Biochemist: The target is secoisolariciresinol dehydrogenase from Pentapetalae, possibly just one domain of it, and the binder is a nanobody. Each chain is numbered sequentially as shown.
Target: MSANSSATPITKILDGKVALITGGASGIGESTTRLFVRHGAKVLIVDVQDDFGHSVCKDIGSDSISYIHCDVTNESNVEKAMDMAISKYGKLDIMFNNTGISSNIGSQI
Starting nanobody, our first template: QVQLQESGGGLVQAGGSLRLSCAASGSSSIIDAMGWYRQAPGKQREFVAISLEDVLAVAGSVKGRFTISRDNAKNTVYLQMNSLEPEDTAVYYCNVGDGRFLYWGQGTQVTVSA

Structure prediction before any mutation:
């Protein structure tokens, strides 16, 4: 009898992935942040709401979450946020934009 | 046992489009996660797109060119790939989670010629 190799016993579909989530300190962005971390992602929260952003990081309480102040309309701020994701986590796989959304399917700015 | 049926790969010229499909069947559990990964020759498998509960997201490198969508009635996830570049050449893998197990498709080749 051979073992079935069709699946692994874990559900971490984002294991080892690095996400940047704009507007991630509150609302839908915060919910997405928590969802991604629960599914194995490392998340950099990008927001202007520092108290909320730090509170989410403290609540999750792991090395898988970070926060940086970033006004997404400021090109220098966006560059610094992307640089931080790469310097801290080694890469950036996912960008979830939650600031001024118009969407049919998939994420848009 | 979840079975994944991937389709839509092939050869396309740069600037062209392809639509990948992955249908999941045989699950007695709700499928809450479906996504796409790719692996180019000599590189590690990298994330492309995910449909996770109500959230859709794509990799930064394909933003604006690739779109993920999902038909929950058919347990099918789609990857619409537009403005393809030679650098998008890879084996594309469907990935599905049902809350207990993570399942991988066999992969479908996408080749983008200059």
């Amino acid at each position: 009898m051979s073992a079935n190799s069709s699946a692994t016993p874990i559900t971490k579909i984002l294991d080892g992935k690095v996400a940047l989530i704009t507007g991630g300190a509150s609302g839908i962005g915060e919910s997405t942040t928590r969802l991604f971390v629960r599914h194995g992602a490392k998340v950099l929260i990008v927001d202007v709401q520092d108290d909320f952003g730090h509170s989410v990081c403290k609540d999750i309480g792991s090395d898988s979450i970070s926060y940086i102040h970033c006004d997404v309309t400021n090109e220098s701020n966006v560059e610094k946020a992307m640089d931080m994701a790469i310097s801290k986590y080694g890469k950036l796989d996912i960008m979830f934009n939650n600031t001024g959304i118009s969407s049919n399917i998939g994420s848009q700015i | 046992q979840v079975q994944l049926q991937e389709s839509g790969g092939g050869l396309v010229q740069a600037g062209g489009s392809l639509r990948l499909s992955c249908a999941a069947s045989g699950s007695s559990s709700i499928i809450d996660a479906m996504g796409w990964y790719r692996q180019a020759p000599g590189k590690q498998r990298e994330f492309v797109a995910i449909s996770l509960e109500d959230v859709l997201a794509v990799a930064g490198s394909v933003k604006g060119r690739f779109t993920i969508s999902r038909d929950n009635a058919k347990n099918t996830v789609y990857l619409q790939m537009n403005s393809l570049e030679p650098e998008d050449t890879a084996v594309y893998y469907c990935n599905v989670g049902d809350g207990r197990f993570l399942y991988w498709g066999q992969g479908t080749q996408v080749t983008v010629s200059a």
Structures and outcomes alike are computed; no experiment has tested any of these effects. How should the Val58→Met/Ala59→Tyr mutant, with both changes in CDR2, be ranked against the template in binding the target?

Structural biologist: Below the template, by prediction, so the template stays. In the template, Val58 lightly touches the target's Ile94 and Met95, and Ala59 brushes its Asp93. The mutant's modelled pose is too uncertain to show what replaces those contacts. Both new side chains are larger, so crowding is possible, but the contacts don't settle it.

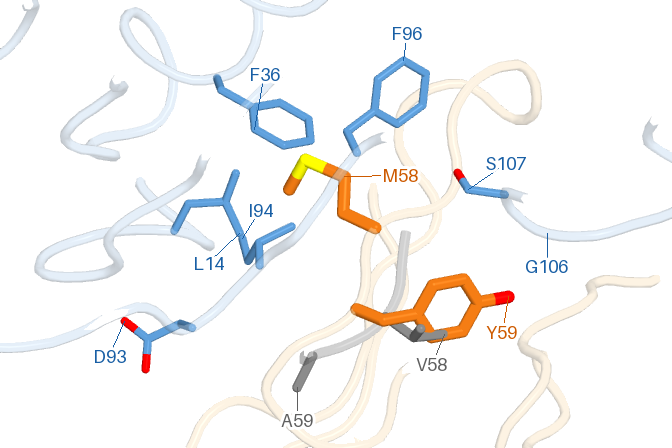
Close-up of Val58→Met/Ala59→Tyr laid onto the earlier design's pose, with old side chains gray, new ones orange and target residues, including Phe36, Asp93, Ile94 and Phe96, blue. The close-ups each come from a single predicted structure, whose polar contacts are dashed; the description keeps to bonds found in a majority of the models.

Biochemist: Next come two CDR3 mutations, Gly99→Leu/Tyr103→Phe. Does this mutant bind the target less well than the template?

Structural biologist: No, it is predicted to bind about as well, and the template is kept. Gly99 only grazes the target's Thr11, whereas Leu99 packs against its Arg38 and His39. In exchange, Phe103 loses the steady contact that Tyr103 has with the target's Ala7, and the binder's Val55 lets go of Leu35. The gains and losses may roughly cancel.

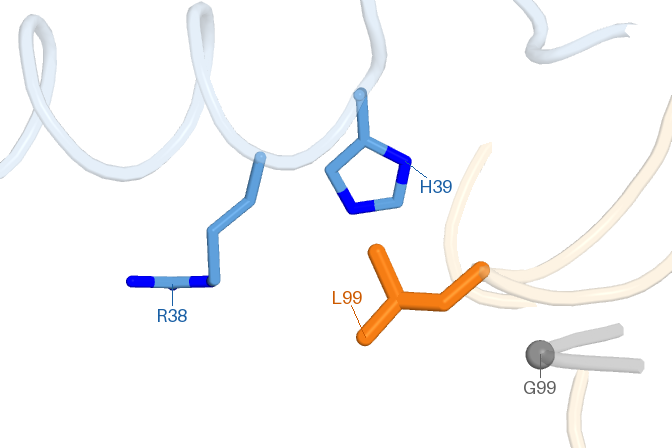
Close-up of Gly99→Leu, with the old binder laid onto the new pose and the target's Arg38 and His39 drawn.

Biochemist: Back in CDR2, does Leu52→Arg/Ala59→Tyr give the binder better affinity for the target than the template has?

Structural biologist: No, poorer predicted affinity; the template stands. Leu52 packs against the target's Leu35, Phe36 and His39. The mutant has no reliable pose, so the fate of those contacts is unknown. A charged arginine plausibly suits that mostly greasy patch less well than leucine, though Ala59→Tyr could also contribute.

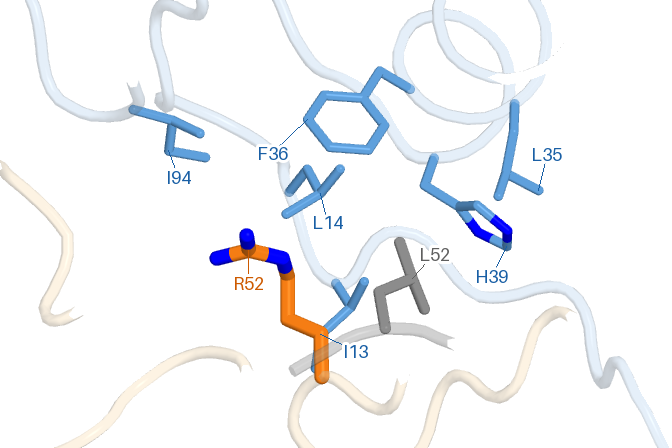
Close-up of Leu52→Arg, with target residues including Leu35, Phe36 and His39 drawn.

Biochemist: And Leu52→Arg with a different CDR2 partner, Leu56→Phe? How should that mutant be ranked against the template?

Structural biologist: Below it, again by prediction, with no change of template. Leu56 makes only slight contact with the target's Phe96 and Ser107, and the mutant's pose is once more unreliable. Arginine has now appeared at position 52 in two weaker mutants. That fits a poor match between its charge and the greasy patch, but neither mutant tests it alone.

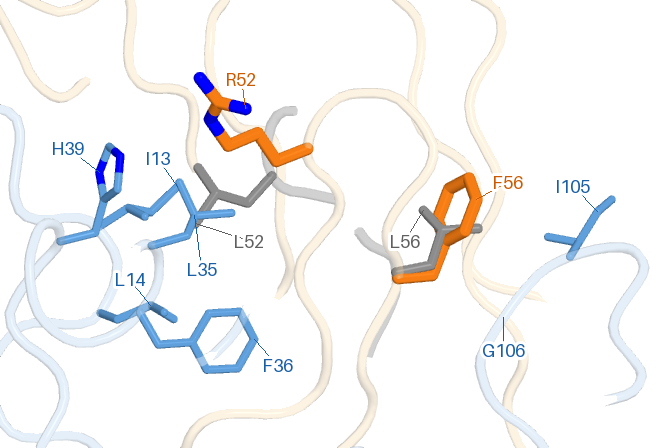
Close-up of Leu52→Arg/Leu56→Phe laid onto the earlier design's pose, with target residues including Leu35, Phe36 and His39 drawn.

Biochemist: Now one mutation in CDR1 and one in CDR2: Met34→Ile/Val58→Tyr. Does this mutant bind the target less well than the template?

Structural biologist: No, it is predicted to bind far better, and it becomes the new template. Ile34 touches the target's Ile13 as lightly as Met34 did. The visible change is around position 58, where Tyr58 forms a backbone-to-backbone hydrogen bond with the target's Met95, and neighbouring Ala57 now packs on Phe36. That added anchoring may explain much of the gain, but the two mutations aren't separated. Note that the bond comes from the backbone, not from tyrosine's hydroxyl.

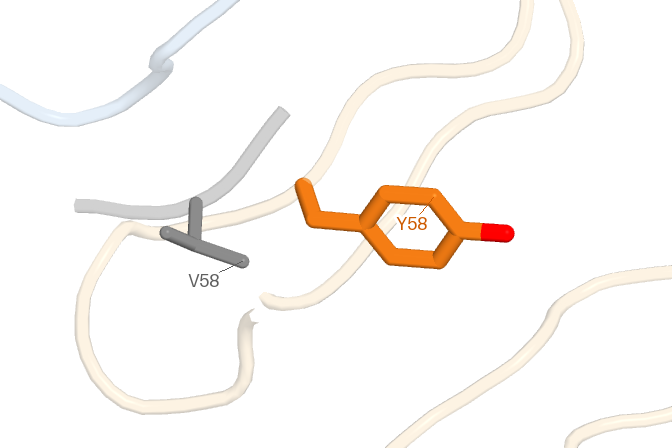
Close-up of Val58→Tyr, with no target residue close enough to be drawn.

Biochemist: Does Tyr58→Thr, joined by Arg100→Pro in CDR3, give better affinity than this new template has?

Structural biologist: No, far poorer affinity is predicted, so the template holds. Thr58 loses the hydrogen bond to Met95 and only grazes the target's Asp93, Ile94 and Met95. Pro100 shifts its light contacts from Pro9 and Ile10 to Ile10 and Thr11. CDR3 loosens too: Phe101 loses Pro9, Leu102 its backbone bond with Thr8, and Tyr103 its packing on Ala7. Val55's new contact with Thr32 doesn't make up for this. Proline's rigidity may disturb the loop, but Thr58 is a suspect as well.

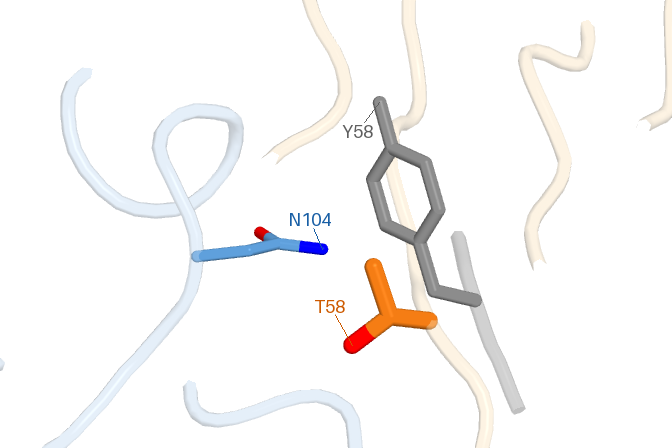
Close-up of Tyr58→Thr, with the target's Asn104 drawn.

Biochemist: How should Tyr58→Leu/Arg100→Asp be ranked against the template?

Structural biologist: Below it, the model predicts, and it isn't carried forward. Leu58 keeps the backbone bond with Met95, and Asp100 still brushes the target's Pro9 and Ile10. Leu102's backbone even gains a hydrogen bond to Thr8. The recorded loss is Ala57's packing on Phe36. Leucine also lacks tyrosine's aromatic ring, which may matter, but the contacts explain the result only partly.

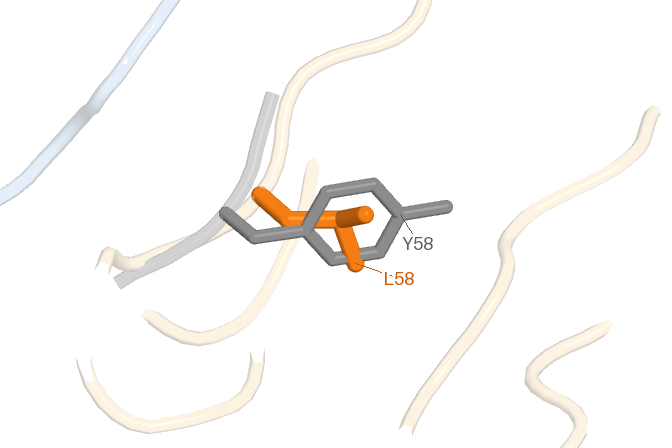
Close-up of Tyr58→Leu, with no target residue close enough to be drawn.

Biochemist: Ala57→Met/Leu102→Met places a methionine in each of CDR2 and CDR3. Does this mutant bind the target less well than the template?

Structural biologist: Yes, far less well by prediction, and the template remains. Ala57 packs on the target's Phe36. Leu102 packs on Thr11, Lys12 and Ile13 while its backbone bonds with Thr8. No trustworthy pose shows what happens to either set of contacts. Methionine is greasy too, so loss of hydrophobic character is not the obvious reason; its longer, more flexible chain may fit less well.

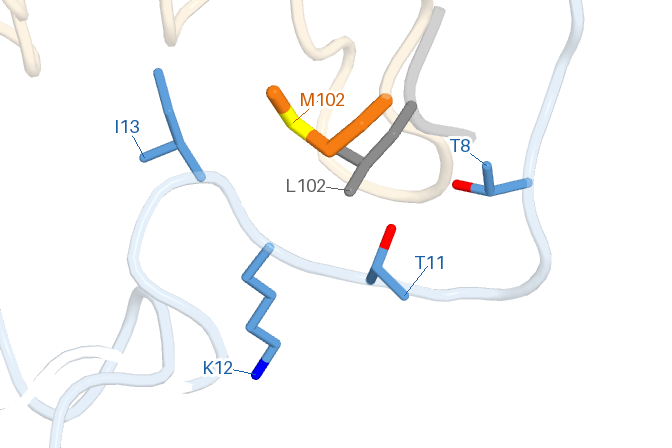
Close-up of Leu102→Met, with the target's Thr8, Thr11, Lys12 and Ile13 drawn.

Biochemist: Does Tyr58→Thr/Arg100→Asp give the binder better affinity than the template has?

Structural biologist: No, much poorer predicted affinity, so nothing changes in the template. Thr58 loses the bond with Met95, leaving slight contact with Ile94 and Met95, and Ala57 comes off Phe36. Asp100 touches Ile10 and Thr11. The comparison with Tyr58→Leu/Arg100→Asp is useful, because only residue 58 differs. Threonine fares worse there than leucine, perhaps because it is smaller and more polar.

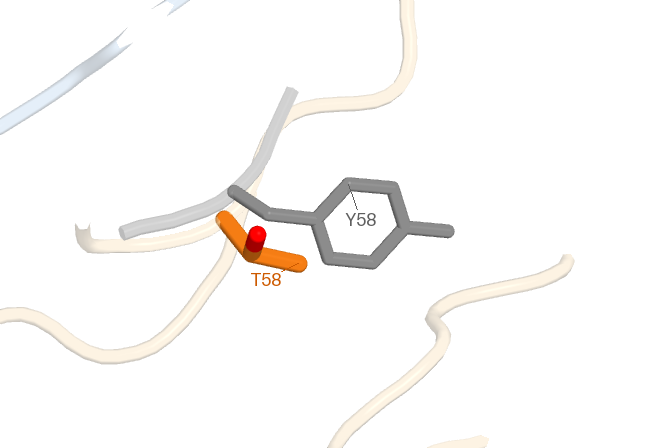
Close-up of Tyr58→Thr in the mutant that also carries Arg100→Asp, with no target residue close enough to be drawn.

Biochemist: Two neighbours in CDR3 next, Phe101→Leu/Leu102→Arg. How should this mutant be ranked against the template?

Structural biologist: Below the template, which is predicted to remain the stronger binder. Phe101 packs on the target's Ala7 and Pro9, while Leu101 merely grazes Ile10. Arg102 loses the backbone bond with Thr8 and keeps only faint contact with Thr11, Lys12 and Ile13. Putting a positive charge near the target's Lys12 may be unfavorable, though losing the aromatic ring at 101 could matter as much.

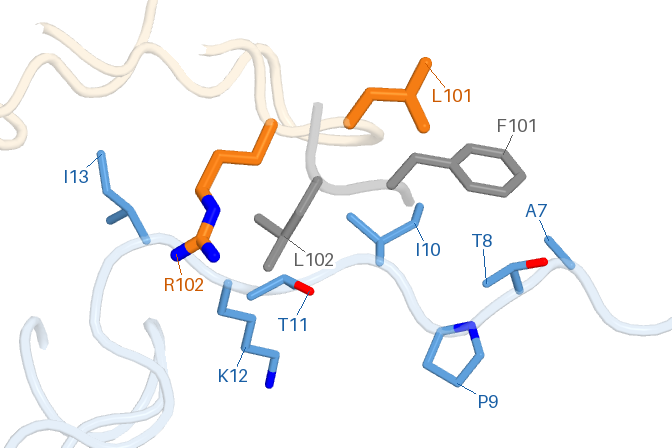
Close-up of Phe101→Leu/Leu102→Arg, with target residues Ala7 through Ile13 drawn.

Biochemist: Does the Gly97→Ile/Arg100→Phe mutant, also altered in CDR3, bind the target less well than the template?

Structural biologist: Yes, far less well in the prediction, and the template is retained. Gly97 lightly touches Ile13, and Arg100 does the same with Pro9 and Ile10. The mutant's pose can't be relied on, so its contacts offer no explanation. One possibility is that isoleucine's bulk is hard to fit where glycine has no side chain.

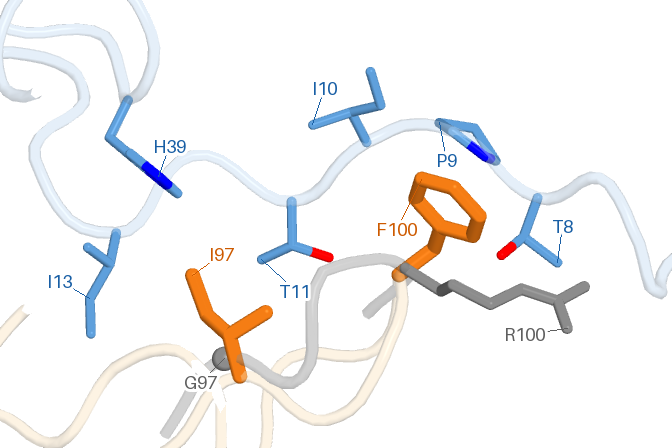
Close-up of Gly97→Ile/Arg100→Phe, with target residues including Pro9, Ile10, Ile13 and His39 drawn.

Biochemist: Does Ala33→Asp/Ile34→Val, in CDR1, give better affinity than the template has?

Structural biologist: No, poorer affinity is predicted, and the template stays put. Ala33 packs on the target's Ile13; Asp33 only brushes Ile13 and His39. Val34 touches Ile13 as lightly as Ile34 did. A charged side chain beside greasy Ile13 is a plausible cause, although Ile34→Val isn't ruled out.

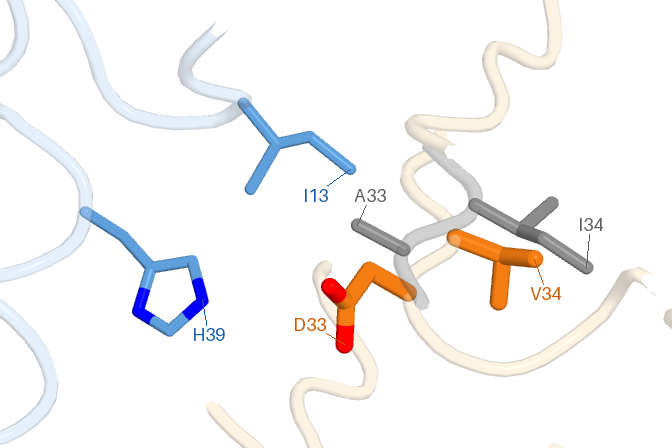
Close-up of Ala33→Asp/Ile34→Val, with the target's Ile13 and His39 drawn.

Biochemist: How should Val96→Leu/Arg100→Tyr, both in CDR3, be ranked against the template?

Structural biologist: Above it, by prediction, so this mutant is the new template. Val96 has no steady contact with the target, while the larger Leu96 reaches Ile13 lightly. Tyr100 keeps Arg100's slight contacts with Pro9 and Ile10 and adds Thr8. These small gains point the right way, but they don't show which mutation matters more.

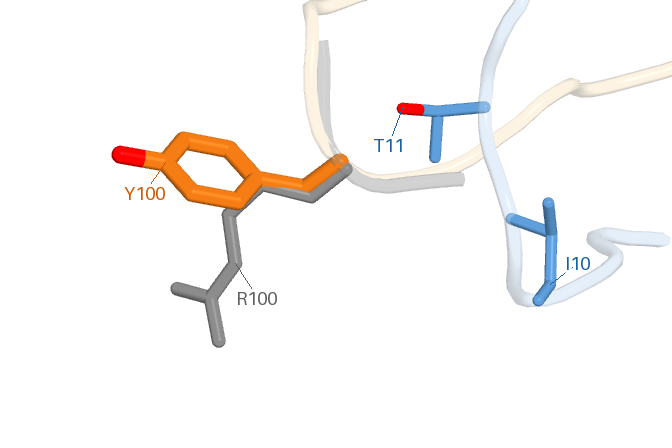
Close-up of Arg100→Tyr, with the target's Ile10 and Thr11 drawn.

Biochemist: Does the Tyr58→Phe/Gly99→Pro mutant bind the target less well than this template?

Structural biologist: Yes, less well, according to the model; the template is unchanged. Phe58 keeps the backbone bond with Met95, and residue 99 has no steady target contact before or after. Tyr100 gains a backbone bond with Ile10, while Asn95 loses its packing on Ile13. Proline's rigidity or the missing tyrosine hydroxyl might contribute, but the contacts don't decide between them.

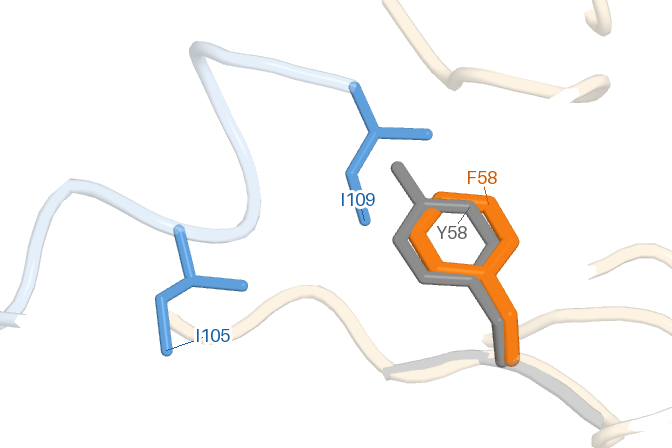
Close-up of Tyr58→Phe, with the target's Ile105 and Ile109 drawn.

Biochemist: Does Leu52→Pro/Tyr58→Asn, in CDR2, give better affinity than the template has?

Structural biologist: No, far poorer predicted affinity, and the template is kept. Leu52's packing on Leu35, Phe36 and His39 and Tyr58's backbone bond with Met95 are both at stake. Without a dependable pose, we can't say which survives. Proline is smaller and more rigid than leucine, so it may cover that greasy patch poorly.

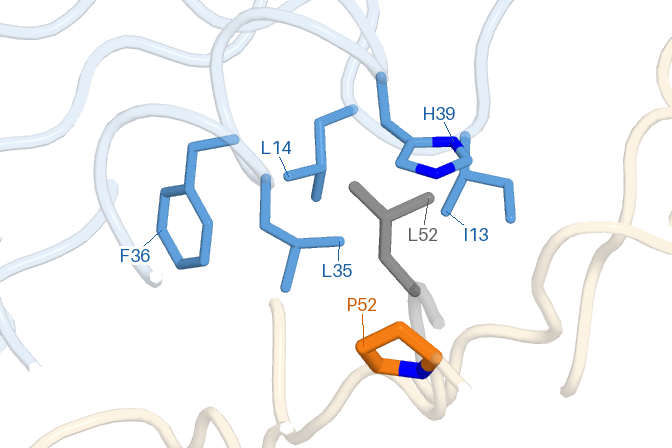
Close-up of Leu52→Pro, with the target's Ile13, Leu14, Leu35, Phe36 and His39 drawn.

Biochemist: How should Ala33→Gly/Tyr100→Asp, spanning CDR1 and CDR3, be ranked against the template?

Structural biologist: Above the template, the prediction says, and it takes over that role. Gly33 touches Ile13 more weakly than Ala33 did, and Asn95 loses Ile13. Against that, Asp100 forms a backbone-to-backbone bond with Ile10, and Asp32 now packs on His39. Those new contacts may outweigh the losses. The earlier mutants with Asp100 were weaker, but both had also lost Tyr58.

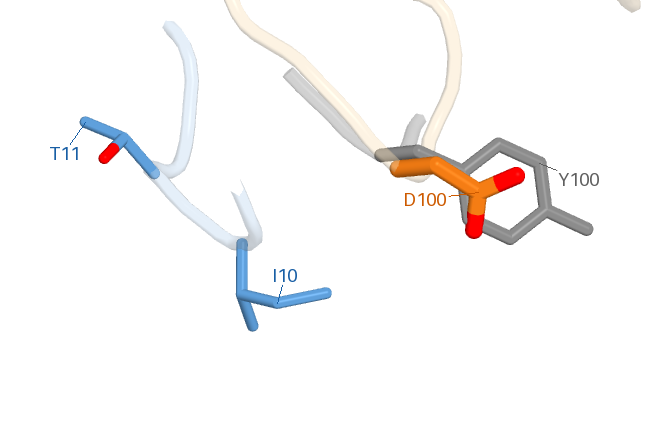
Close-up of Tyr100→Asp, with the target's Ile10 and Thr11 drawn.

Biochemist: Does the Ala57→Leu/Phe101→Leu mutant bind the target less well than the template?

Structural biologist: Yes, far less well, by prediction, so it is not adopted. Leu57 actually packs on more of the target: Phe36, Ile94 and Phe96. But Phe47 loses Lys17 and Asp93, Tyr58 loses its bond with Met95, and Leu101 only grazes Thr11 where Phe101 packed on Ala7 and Pro9. Leucine's extra bulk at 57 may displace its neighbours, though Phe101→Leu shares the suspicion.

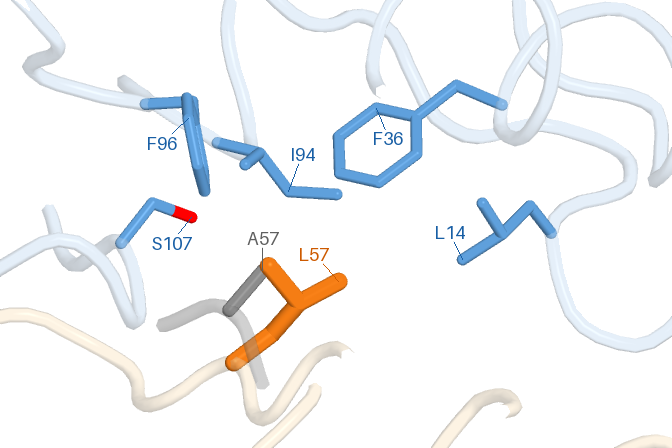
Close-up of Ala57→Leu, with target residues including Phe36, Ile94 and Phe96 drawn.

Biochemist: Does Ile34→Trp/Asp100→Trp, in CDR1 and CDR3, give better affinity than the template has?

Structural biologist: No, about equal affinity is predicted, and the template stays. Trp34 touches Ile13 as lightly as Ile34 did. Trp100 gives up the backbone bond with Ile10 for slight contact with Thr11, while Leu52 gains packing on Ile13. That gain may offset the loss.

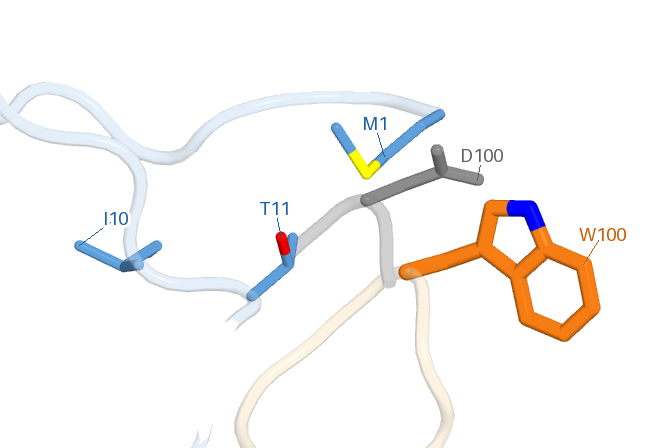
Close-up of Asp100→Trp, with the target's Met1, Ile10 and Thr11 drawn.

Biochemist: Which design finishes on top?

Structural biologist: The Ala33→Gly/Tyr100→Asp mutant, which also carries Met34→Ile, Val58→Tyr and Val96→Leu. It is predicted to bind far better than the starting nanobody.
Final nanobody: QVQLQESGGGLVQAGGSLRLSCAASGSSSIIDGIGWYRQAPGKQREFVAISLEDVLAYAGSVKGRFTISRDNAKNTVYLQMNSLEPEDTAVYYCNLGDGDFLYWGQGTQVTVSA

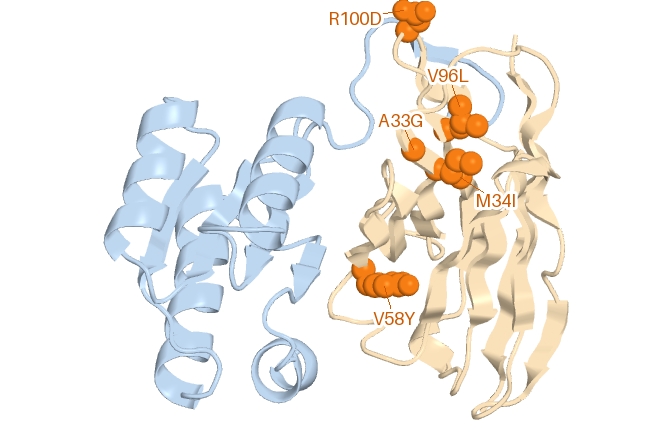
The whole final complex, with the target pale blue, the binder pale orange and the side chains that differ from the start shown as orange spheres.

Biochemist: So what does this target want from a binder?

Structural biologist: The predictions favor greasy side chains over its greasy surface, plus backbone bonds along its exposed segments. In CDR2, keep leucine at 52 against Leu35, Phe36 and His39; arginine and proline appear only in weaker mutants. Keep tyrosine at 58, since every replacement tried for it came with a loss, and threonine looks worse than leucine. The backbone bond with Met95 helps but isn't sufficient. Small alanine seems best at 57, and tyrosine at 59 is best avoided, though partner mutations cloud both points.

In CDR3, favor phenylalanine at 101 for Ala7 and Pro9, and leucine at 102 for Thr11 and Ile13, with its backbone bonded to Thr8. Position 100 is more permissive: tyrosine and aspartate each appear in an improved mutant, and tryptophan in one that holds level. Proline and phenylalanine there appear only in weaker ones. Be wary of isoleucine at 97 and proline at 99. In CDR1, keep 33 small and uncharged near Ile13. Most of these mutations were tried in pairs, so treat them as leads to test singly, not as settled rules.